Scientist: The target is an AMP-binding protein from Streptomyces: MERAPDTVAVVCEDQRWTYREVNERANQLARLLLQAGAGPERRIALALPRSAQTITAILAVLKTGAAYVPLDPDYPRERLAYLLRDSDPTALITTTDIAATLPTPNHTTPRVLLDHPDTTARLQTL

The starting minibinder is: SRLKRRYENFKTAIDFAKELLSEFGNEEDLDFLRVEIRRVFGEQRLSLRSDIDKEIKSNSKLSKETVRQYRDMQSEIEEKMKDFLKFIKELSN

Computed backbone of the complex, before any changes:
Amino acid sequence: MERAPDTVAVVCEDQRWTYREVNERANQLARLLLQAGAGPERRIALALPRSAQTITAILAVLKTGAAYVPLDPDYPRERLAYLLRDSDPTALITTTDIAATLPTPNHTTPRVLLDHPDTTARLQTL
Amino acid sequence: SRLKRRYENFKTAIDFAKELLSEFGNEEDLDFLRVEIRRVFGEQRLSLRSDIDKEIKSNSKLSKETVRQYRDMQSEIEEKMKDFLKFIKELSN
């Protein structure tokens, strides 16, 4: 039987990540999430393809003590909208392309777009 | 309560970590992720237990039933962590 729809899939195309690289990036992202209000009482939504960045993002959320809410972009939009409202996430970690397919629950939930140059630049300073 | 939310988040995070570790694609990456994730949950376990202890000690208005619920949460935190550690050990084989 295949995994549930909310299961994170691991995909490592031609890229190998050292422990140092994953941990350093996860620490940077965790600091960004803490600035956005993450913490042990909070939830972070994740809508990402399986990749080294997804592994890094999960580790970052765990480092803040928050729980994460996986969002499968292939879920019906009504279900995605419900999950976003019900979880009331402190932040949504995603990519530019996936974000365009997701419902917009409100304007106050910060979106962290991992592929966006502004995010990359900000992470390097953390 | 905030402690109950943290308790539920701890359990949910462990379940997702088990799923991630079950689906990770190469053994070297699995080894370093296991060490780091185990360390993170160890710290969260101790912090949450300690904060529950502090709440019980500092809030004289807690009912006996609420104190029992908090102690049950601490026991379940320990059980969840023990189950996670068994899972990690089995992945090493």

Colleague: All structures and outcomes here are computed rather than measured, so real binding may differ.

Scientist: Is the binder replacement Phe24Glu deleterious to binding of the target?

Colleague: Yes, it is predicted to be deleterious. Phe24, in the binder's first helix, rests against the target's Ile55. Glutamate is a poor match for that hydrocarbon side chain, but the variant cannot be placed reliably on the target, so the cause is uncertain. The starting design remains the incumbent, the best so far.

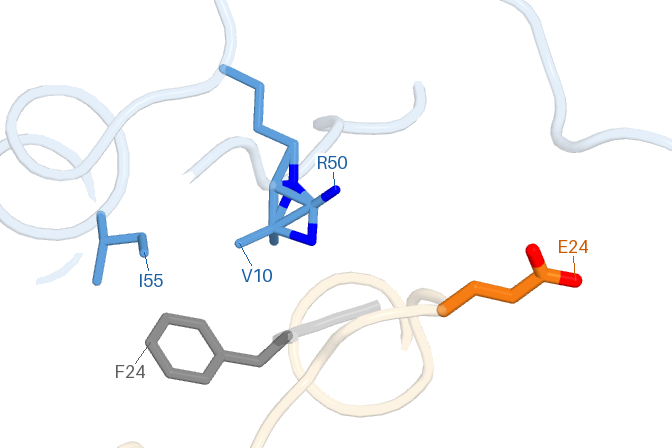
Phe24Glu is overlaid on the earlier pose near target Val10, Arg50 and Ile55, with the old side chain gray, the new one orange and target residues blue. Only one of the repeated predictions is pictured each time, with dashes for its possible hydrogen bonds; a bond that most other predictions lack is treated as absent in the text.

Scientist: Can you tell me how binding shifts, if at all, with Phe16Asn?

Colleague: It shifts upward in the prediction. The first-helix phenylalanine lies against target Tyr68 and Pro70. Asparagine still touches Tyr68 and adds a hydrogen bond to its backbone, while binder Thr12 gains contact with target Ala67. An amide probably suits this strand because it can satisfy a backbone group that a phenyl ring cannot. This becomes the incumbent.

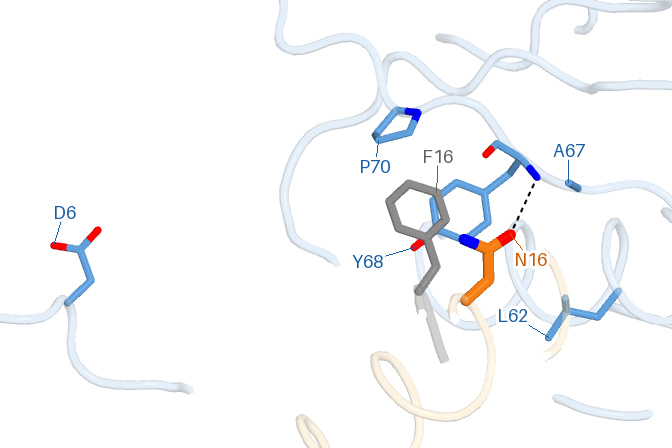
Phe16Asn is shown with target Leu62, Ala67, Tyr68 and Pro70.

Scientist: Does Asp29Ala make the association less stable?

Colleague: No, modelled stability is about the same. Asp29, in the binder's second helix, only grazes target Tyr19. Alanine sits against target Ala9, and the binder backbone at positions 28 and 29 hydrogen-bonds to Tyr19. These contacts bring no clear benefit, and the incumbent stays.

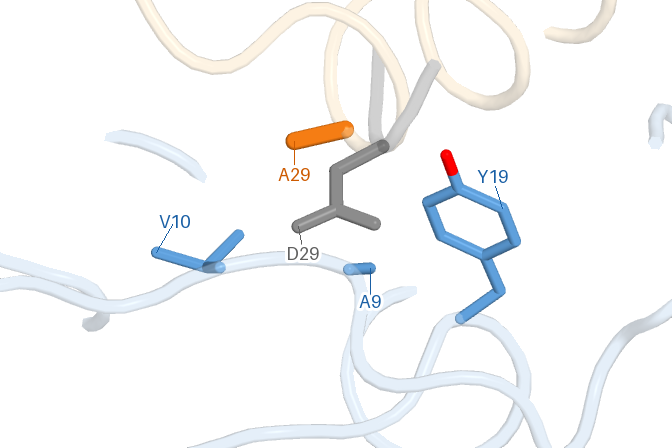
Asp29Ala is shown near target Ala9, Val10 and Tyr19, with the old binder overlaid on the new pose.

Scientist: What does Gln44Tyr do to the binder's affinity?

Colleague: It lowers the predicted affinity. Gln44, in the second helix, hydrogen-bonds to the backbone of target Leu62. Tyrosine instead leans on target Pro40 and Gly65, and binder Asn9 picks up target Glu41. The added packing apparently fails to repay the lost bond, so glutamine stays.

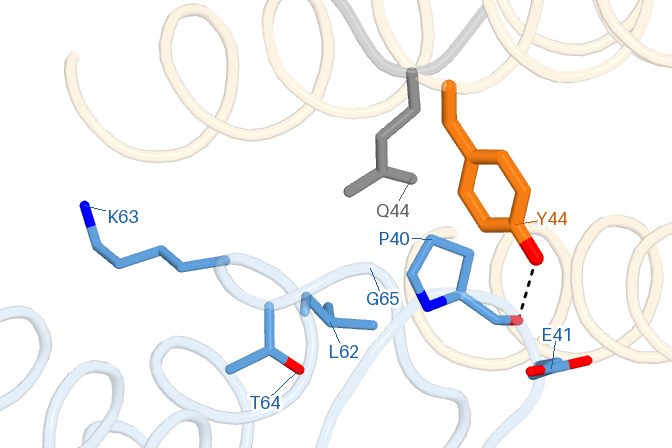
Gln44Tyr is shown with target Pro40, Glu41, Leu62 and Gly65.

Scientist: Briefly: Arg6Lys + Leu33Ile + Gln44Leu and binding?

Colleague: They greatly impair predicted binding. In the first helix, Lys6 keeps arginine's contacts with target Pro40 and Glu41. In the second, position 33 moves from target Leu59 to Ile55, and Leu44 touches target Gly65 but cannot make glutamine's bond to Leu62. That loss echoes the previous step, though no single replacement can be blamed. None is kept.

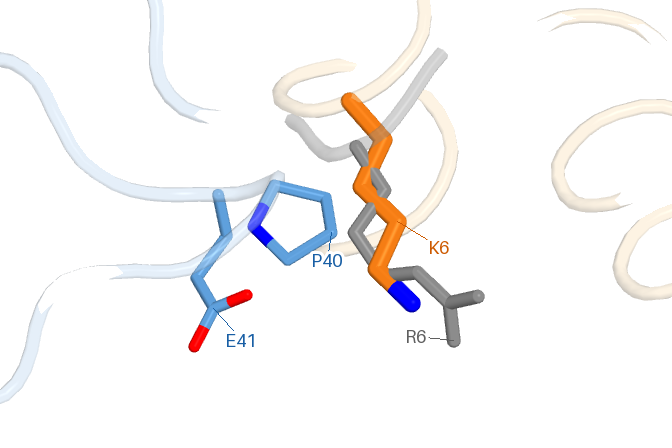
Arg6Lys is shown beside target Pro40 and Glu41.

Scientist: Is Phe24Asp + Asp29Lys deleterious to binding?

Colleague: No, the pair is predicted to be neutral. Binder Asp24 loses the ring's contact with target Ile55, while position 29 trades a glancing touch on target Tyr19 for equally faint ones on Ala9 and Val10. The contacts don't explain why this is tolerated when Phe24Glu is not. The incumbent is unchanged.

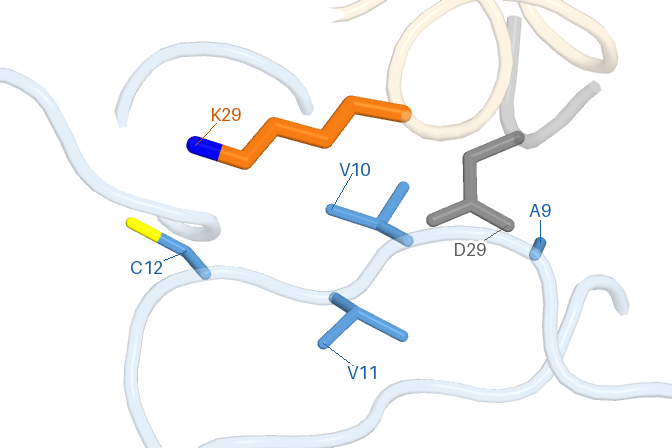
Asp29Lys is shown near target Ala9, Val10, Val11 and Cys12, with the old binder overlaid on the new pose.

Scientist: How does binding shift, if at all, with Phe24Tyr + Phe32Trp?

Colleague: Computed binding shifts upward. Binder Tyr24 keeps the contact with target Ile55 and adds a hydrogen bond to target Arg50, which phenylalanine has no hydroxyl to make. In the second helix, the incumbent's Phe32 has no consistent partner, whereas the larger tryptophan reaches target Tyr19. Either or both could supply the gain, and both enter the incumbent.

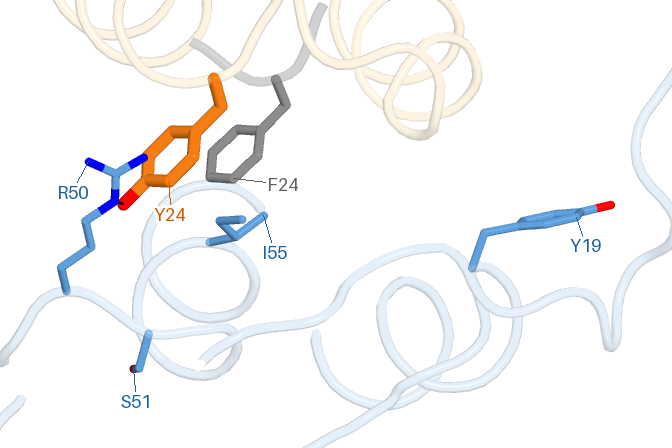
Phe24Tyr is shown with target Tyr19, Arg50, Ser51 and Ile55.

Scientist: Does Glu28Pro + Phe87Lys + Ile88Gly make the association less stable?

Colleague: No, expected stability is about the same. Position 28 in the binder's second helix and positions 87 and 88 in its third have no lasting target contact before or after, which may explain the indifference. Binder Ala13 gains contact with target Ala67, but the replacements are not carried forward.

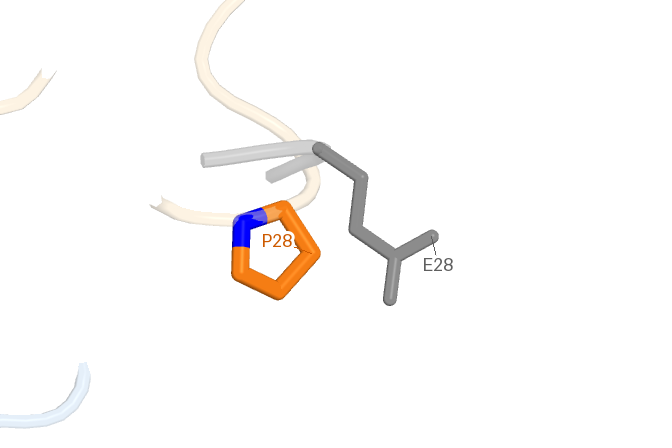
Glu28Pro is shown with no target residue close enough to draw.

Scientist: What does Arg2His + Asn9Tyr + Glu36Ser do to affinity?

Colleague: It sharply lowers the predicted affinity. The salt bridges from binder Arg2 to target Glu41 and from binder Glu36 to target Lys63 disappear. Binder Asn9 hydrogen-bonds to the target's loop backbone at Pro40 and Arg42, whereas the bulky tyrosine lies against target Arg43, Ala67 and Val69. The binder shifts, and although its Arg5 finds target Asp86, its Asn16 loses the bond to the target's Tyr68 backbone. Losing these polar anchors plausibly does the damage, but their shares cannot be separated. The incumbent stands.

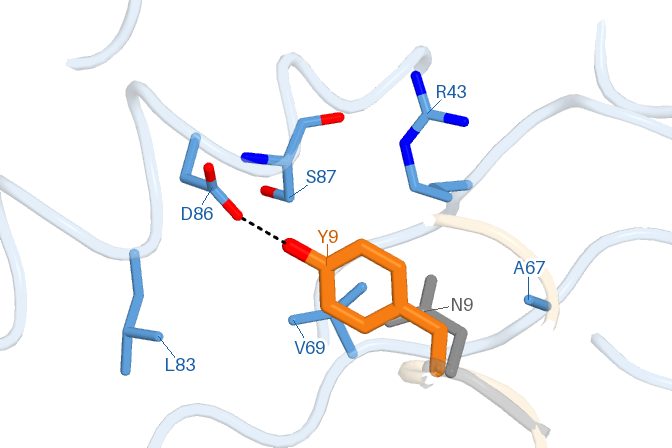
Asn9Tyr is shown near target Arg43, Ala67, Val69 and Asp86, with the old binder overlaid on the new pose.

Scientist: Briefly: Glu36Arg and binding?

Colleague: It severely impairs modelled binding. The second-helix glutamate touches target Asn23 and pairs with target Lys63. Arginine rests on target Leu59 and brings a positive charge close to that lysine, so repulsion is a likely cause. Binder Leu33 also loses Leu59. Binder Val40 gains target Leu62 and binder Arg39 no longer sits near Lys63, but neither change compensates, and the replacement is dropped.

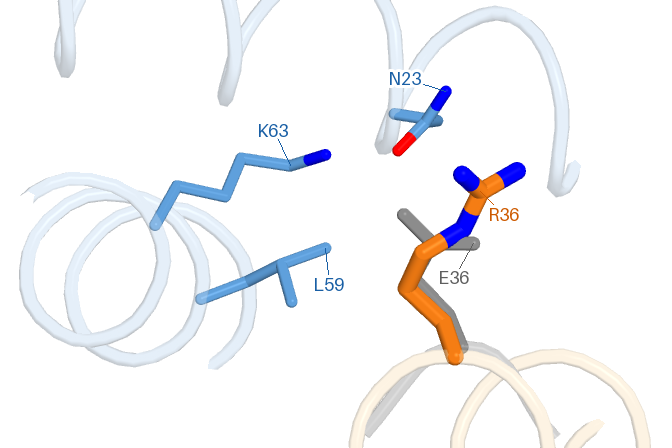
Glu36Arg is shown with target Asn23, Leu59 and Lys63.

Scientist: Is Ala17Ser + Glu36Gln + Val40Ile deleterious to binding?

Colleague: No, it is predicted to be advantageous. In the first helix, Ala17 only brushes target Leu62, while serine hydrogen-bonds to target Tyr68 through both backbone and side chain. In the second, position 40 moves from target Lys63 to Leu62, a good hydrophobic partner for isoleucine. Binder Gln36 gives up the salt bridge and merely skims target Leu59, so that bridge is dispensable in this combination. The pose shifts, bringing binder Ala13 onto target Ala67 and binder Trp32 onto target Leu59. Credit belongs to the set, which joins the incumbent.

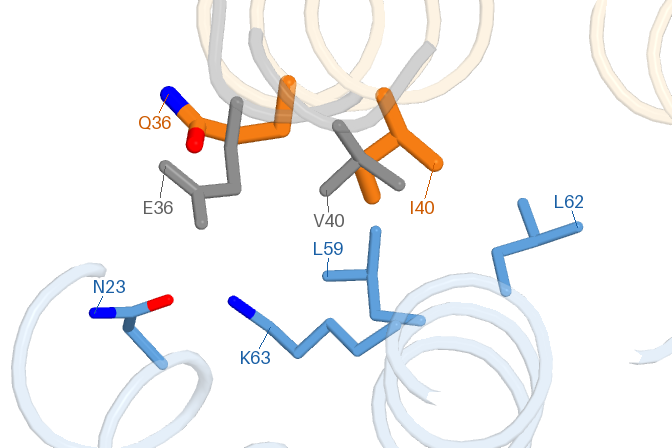
Val40Ile and Glu36Gln are shown with target Asn23, Leu59, Leu62 and Lys63.

Scientist: Can you tell me how binding shifts with Gln36Leu + Phe41Tyr?

Colleague: It shifts far downward in the prediction. Binder Leu36 settles on target Leu59, and Tyr41, in the same helix, keeps phenylalanine's contact with target Leu62. The losses lie elsewhere: binder Ser17's side-chain bond to target Tyr68, binder Tyr24's packing on target Arg50, and binder Asp29's backbone bond to target Tyr19. Although binder Trp32 gains target Ala9, the pair seems to disturb the wider fit, and neither is kept.

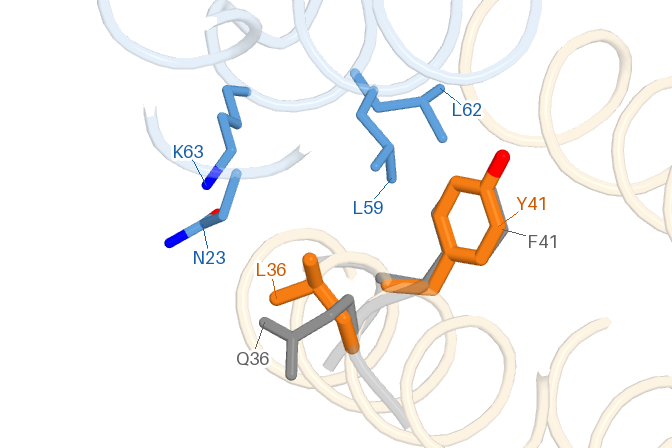
Gln36Leu and Phe41Tyr are shown with target Asn23, Leu59, Leu62 and Lys63.

Scientist: Does Arg6Met + Glu28Pro make the association less stable?

Colleague: No, computed stability is about the same. Methionine covers target Pro40 and Glu41 as arginine does, suggesting that binder position 6 supplies packing more than charge. Binder Glu28 hardly reaches target Arg3 and Tyr19, while proline's backbone hydrogen-bonds to Arg3 without evident benefit. The incumbent stays.

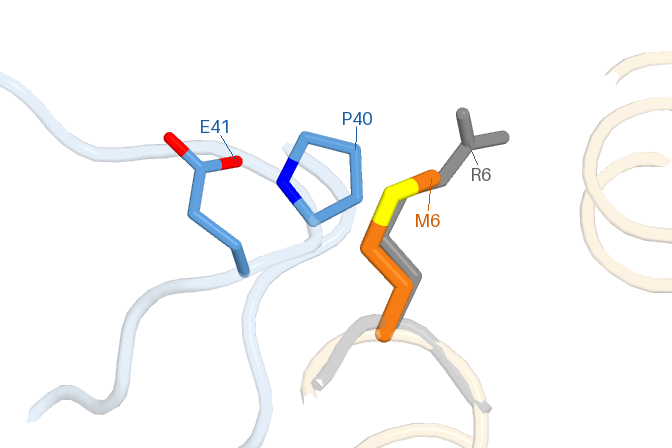
Arg6Met is shown beside target Pro40 and Glu41.

Scientist: What does Phe87Lys alone do to affinity?

Colleague: Nothing meaningful; predicted affinity holds steady. Neither side chain at this third-helix position engages the target, which probably explains why so large a chemical change matters so little. It is not adopted.

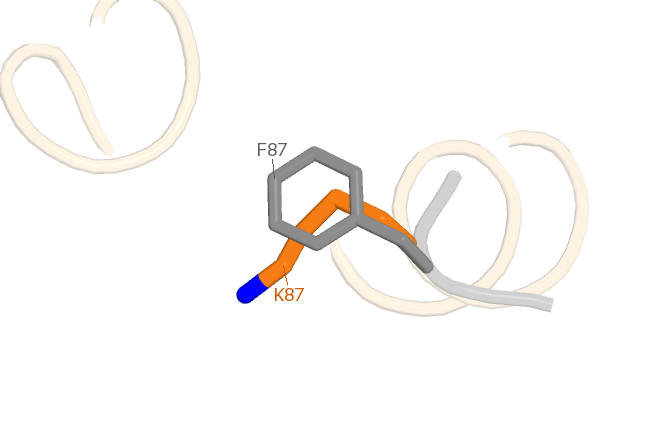
Phe87Lys is shown with no target residue near enough to draw.

Scientist: Briefly: Glu28Pro + Asp31Pro and binding?

Colleague: No real effect is expected. Binder Asp31, in the second helix, loses its salt bridge with target Arg3, which both prolines only graze. The binder backbone gains a hydrogen bond from Glu23 to target Arg50 and loses the one from Asp29 to target Tyr19. These changes may cancel or may each matter little. The incumbent holds.

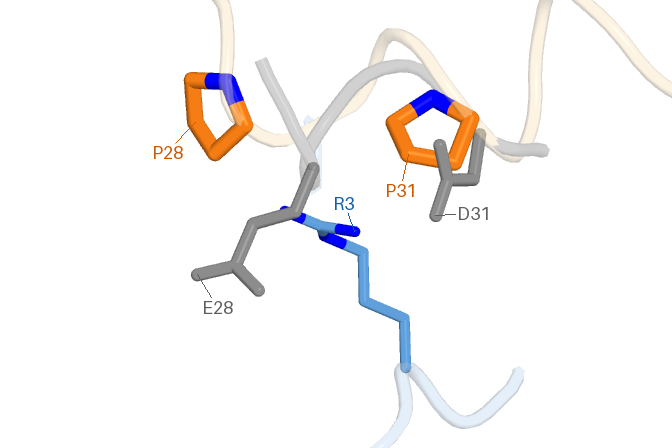
Glu28Pro and Asp31Pro are shown near target Arg3, with the old binder overlaid on the new pose.

Scientist: Is Glu28Pro by itself deleterious to binding?

Colleague: No, it is neutral in the prediction. Faint contacts with target Arg3 and Tyr19 give way to a faint one with target Ala9. As in the earlier steps containing it, this position seems peripheral, and glutamate stays.

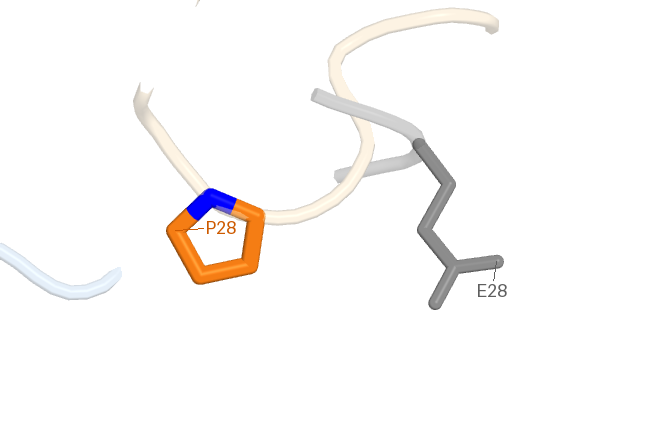
Glu28Pro is shown with the old binder overlaid on the new pose and no target residue close enough to draw.

Scientist: How does binding shift, if at all, with Glu8Pro + Glu23Asn?

Colleague: Predicted binding shifts steeply downward. Binder position 8 has no regular target contact either way, and position 23 loses only a light touch on target Arg50, yet the binder adopts a different pose. The contacts don't explain this. Proline lacks the backbone hydrogen that a helix uses for bonding and may distort the first helix, but this step doesn't isolate it. Both are dropped.

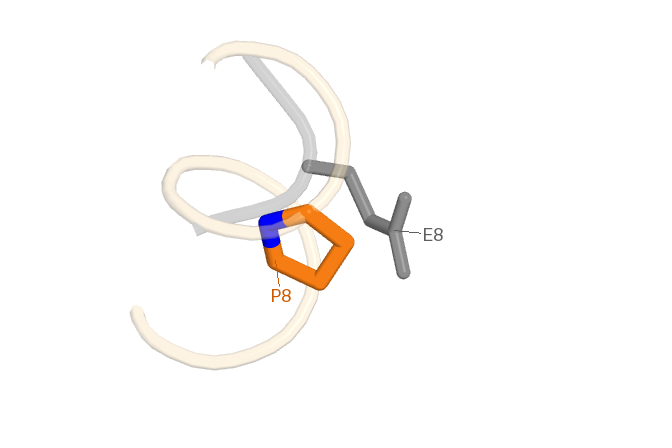
Glu8Pro is shown with the old binder overlaid on the new pose and no target residue near enough to draw.

Scientist: Which design is best overall?

Colleague: The incumbent carrying Phe16Asn + Ala17Ser + Phe24Tyr + Phe32Trp + Glu36Gln + Val40Ile. It is predicted to bind far better than the start, and its interface is modelled with confidence.

Its sequence is: SRLKRRYENFKTAIDNSKELLSEYGNEEDLDWLRVQIRRIFGEQRLSLRSDIDKEIKSNSKLSKETVRQYRDMQSEIEEKMKDFLKFIKELSN

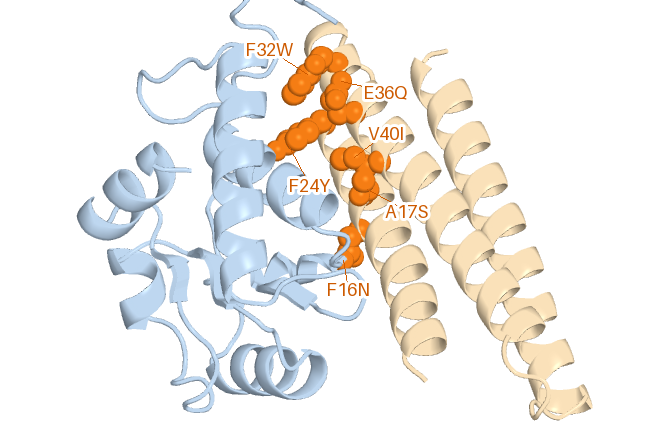
The whole final complex is shown with the target pale blue, the binder pale orange and the side chains that differ from the start as orange spheres.

Scientist: So what does this target want from a binder?

Colleague: The predictions favor compact polar side chains where the first helix meets the target's loop and strand: Asn9 for the backbone of target Pro40 and Arg42, and Asn16 and Ser17 for target Tyr68. Among the gains, only Asn16's is isolated. Nearby, binder Arg2, Arg5 and Arg6 gather around target Glu41, and binder Thr12 and Ala13 cover target Ala67.

Against the target's helices, they favor hydrophobic side chains, with binder Leu20, Leu33, Ile37, Ile40 and Phe41 covering target Ile55, Ile58, Leu59 and Leu62. Large aromatics extend that patch, Tyr24 reaching target Arg50 and Ile55, and Trp32 spanning target Tyr19, Val22, Asn23 and Leu59. Binder position 44 appears to want a hydrogen-bond donor such as glutamine for the target's Leu62 backbone.

The predictions disfavor a positive charge at binder position 36, beside target Lys63, as well as glutamate at 24 and tyrosine at 44. Binder Tyr9, Pro8, Leu44, and Leu36 with Tyr41 are suspect, though only from combined replacements. Binder positions 28 and 87 tolerate the changes tried without gain. Overall, the predictions favor added packing only where the main hydrogen bonds survive.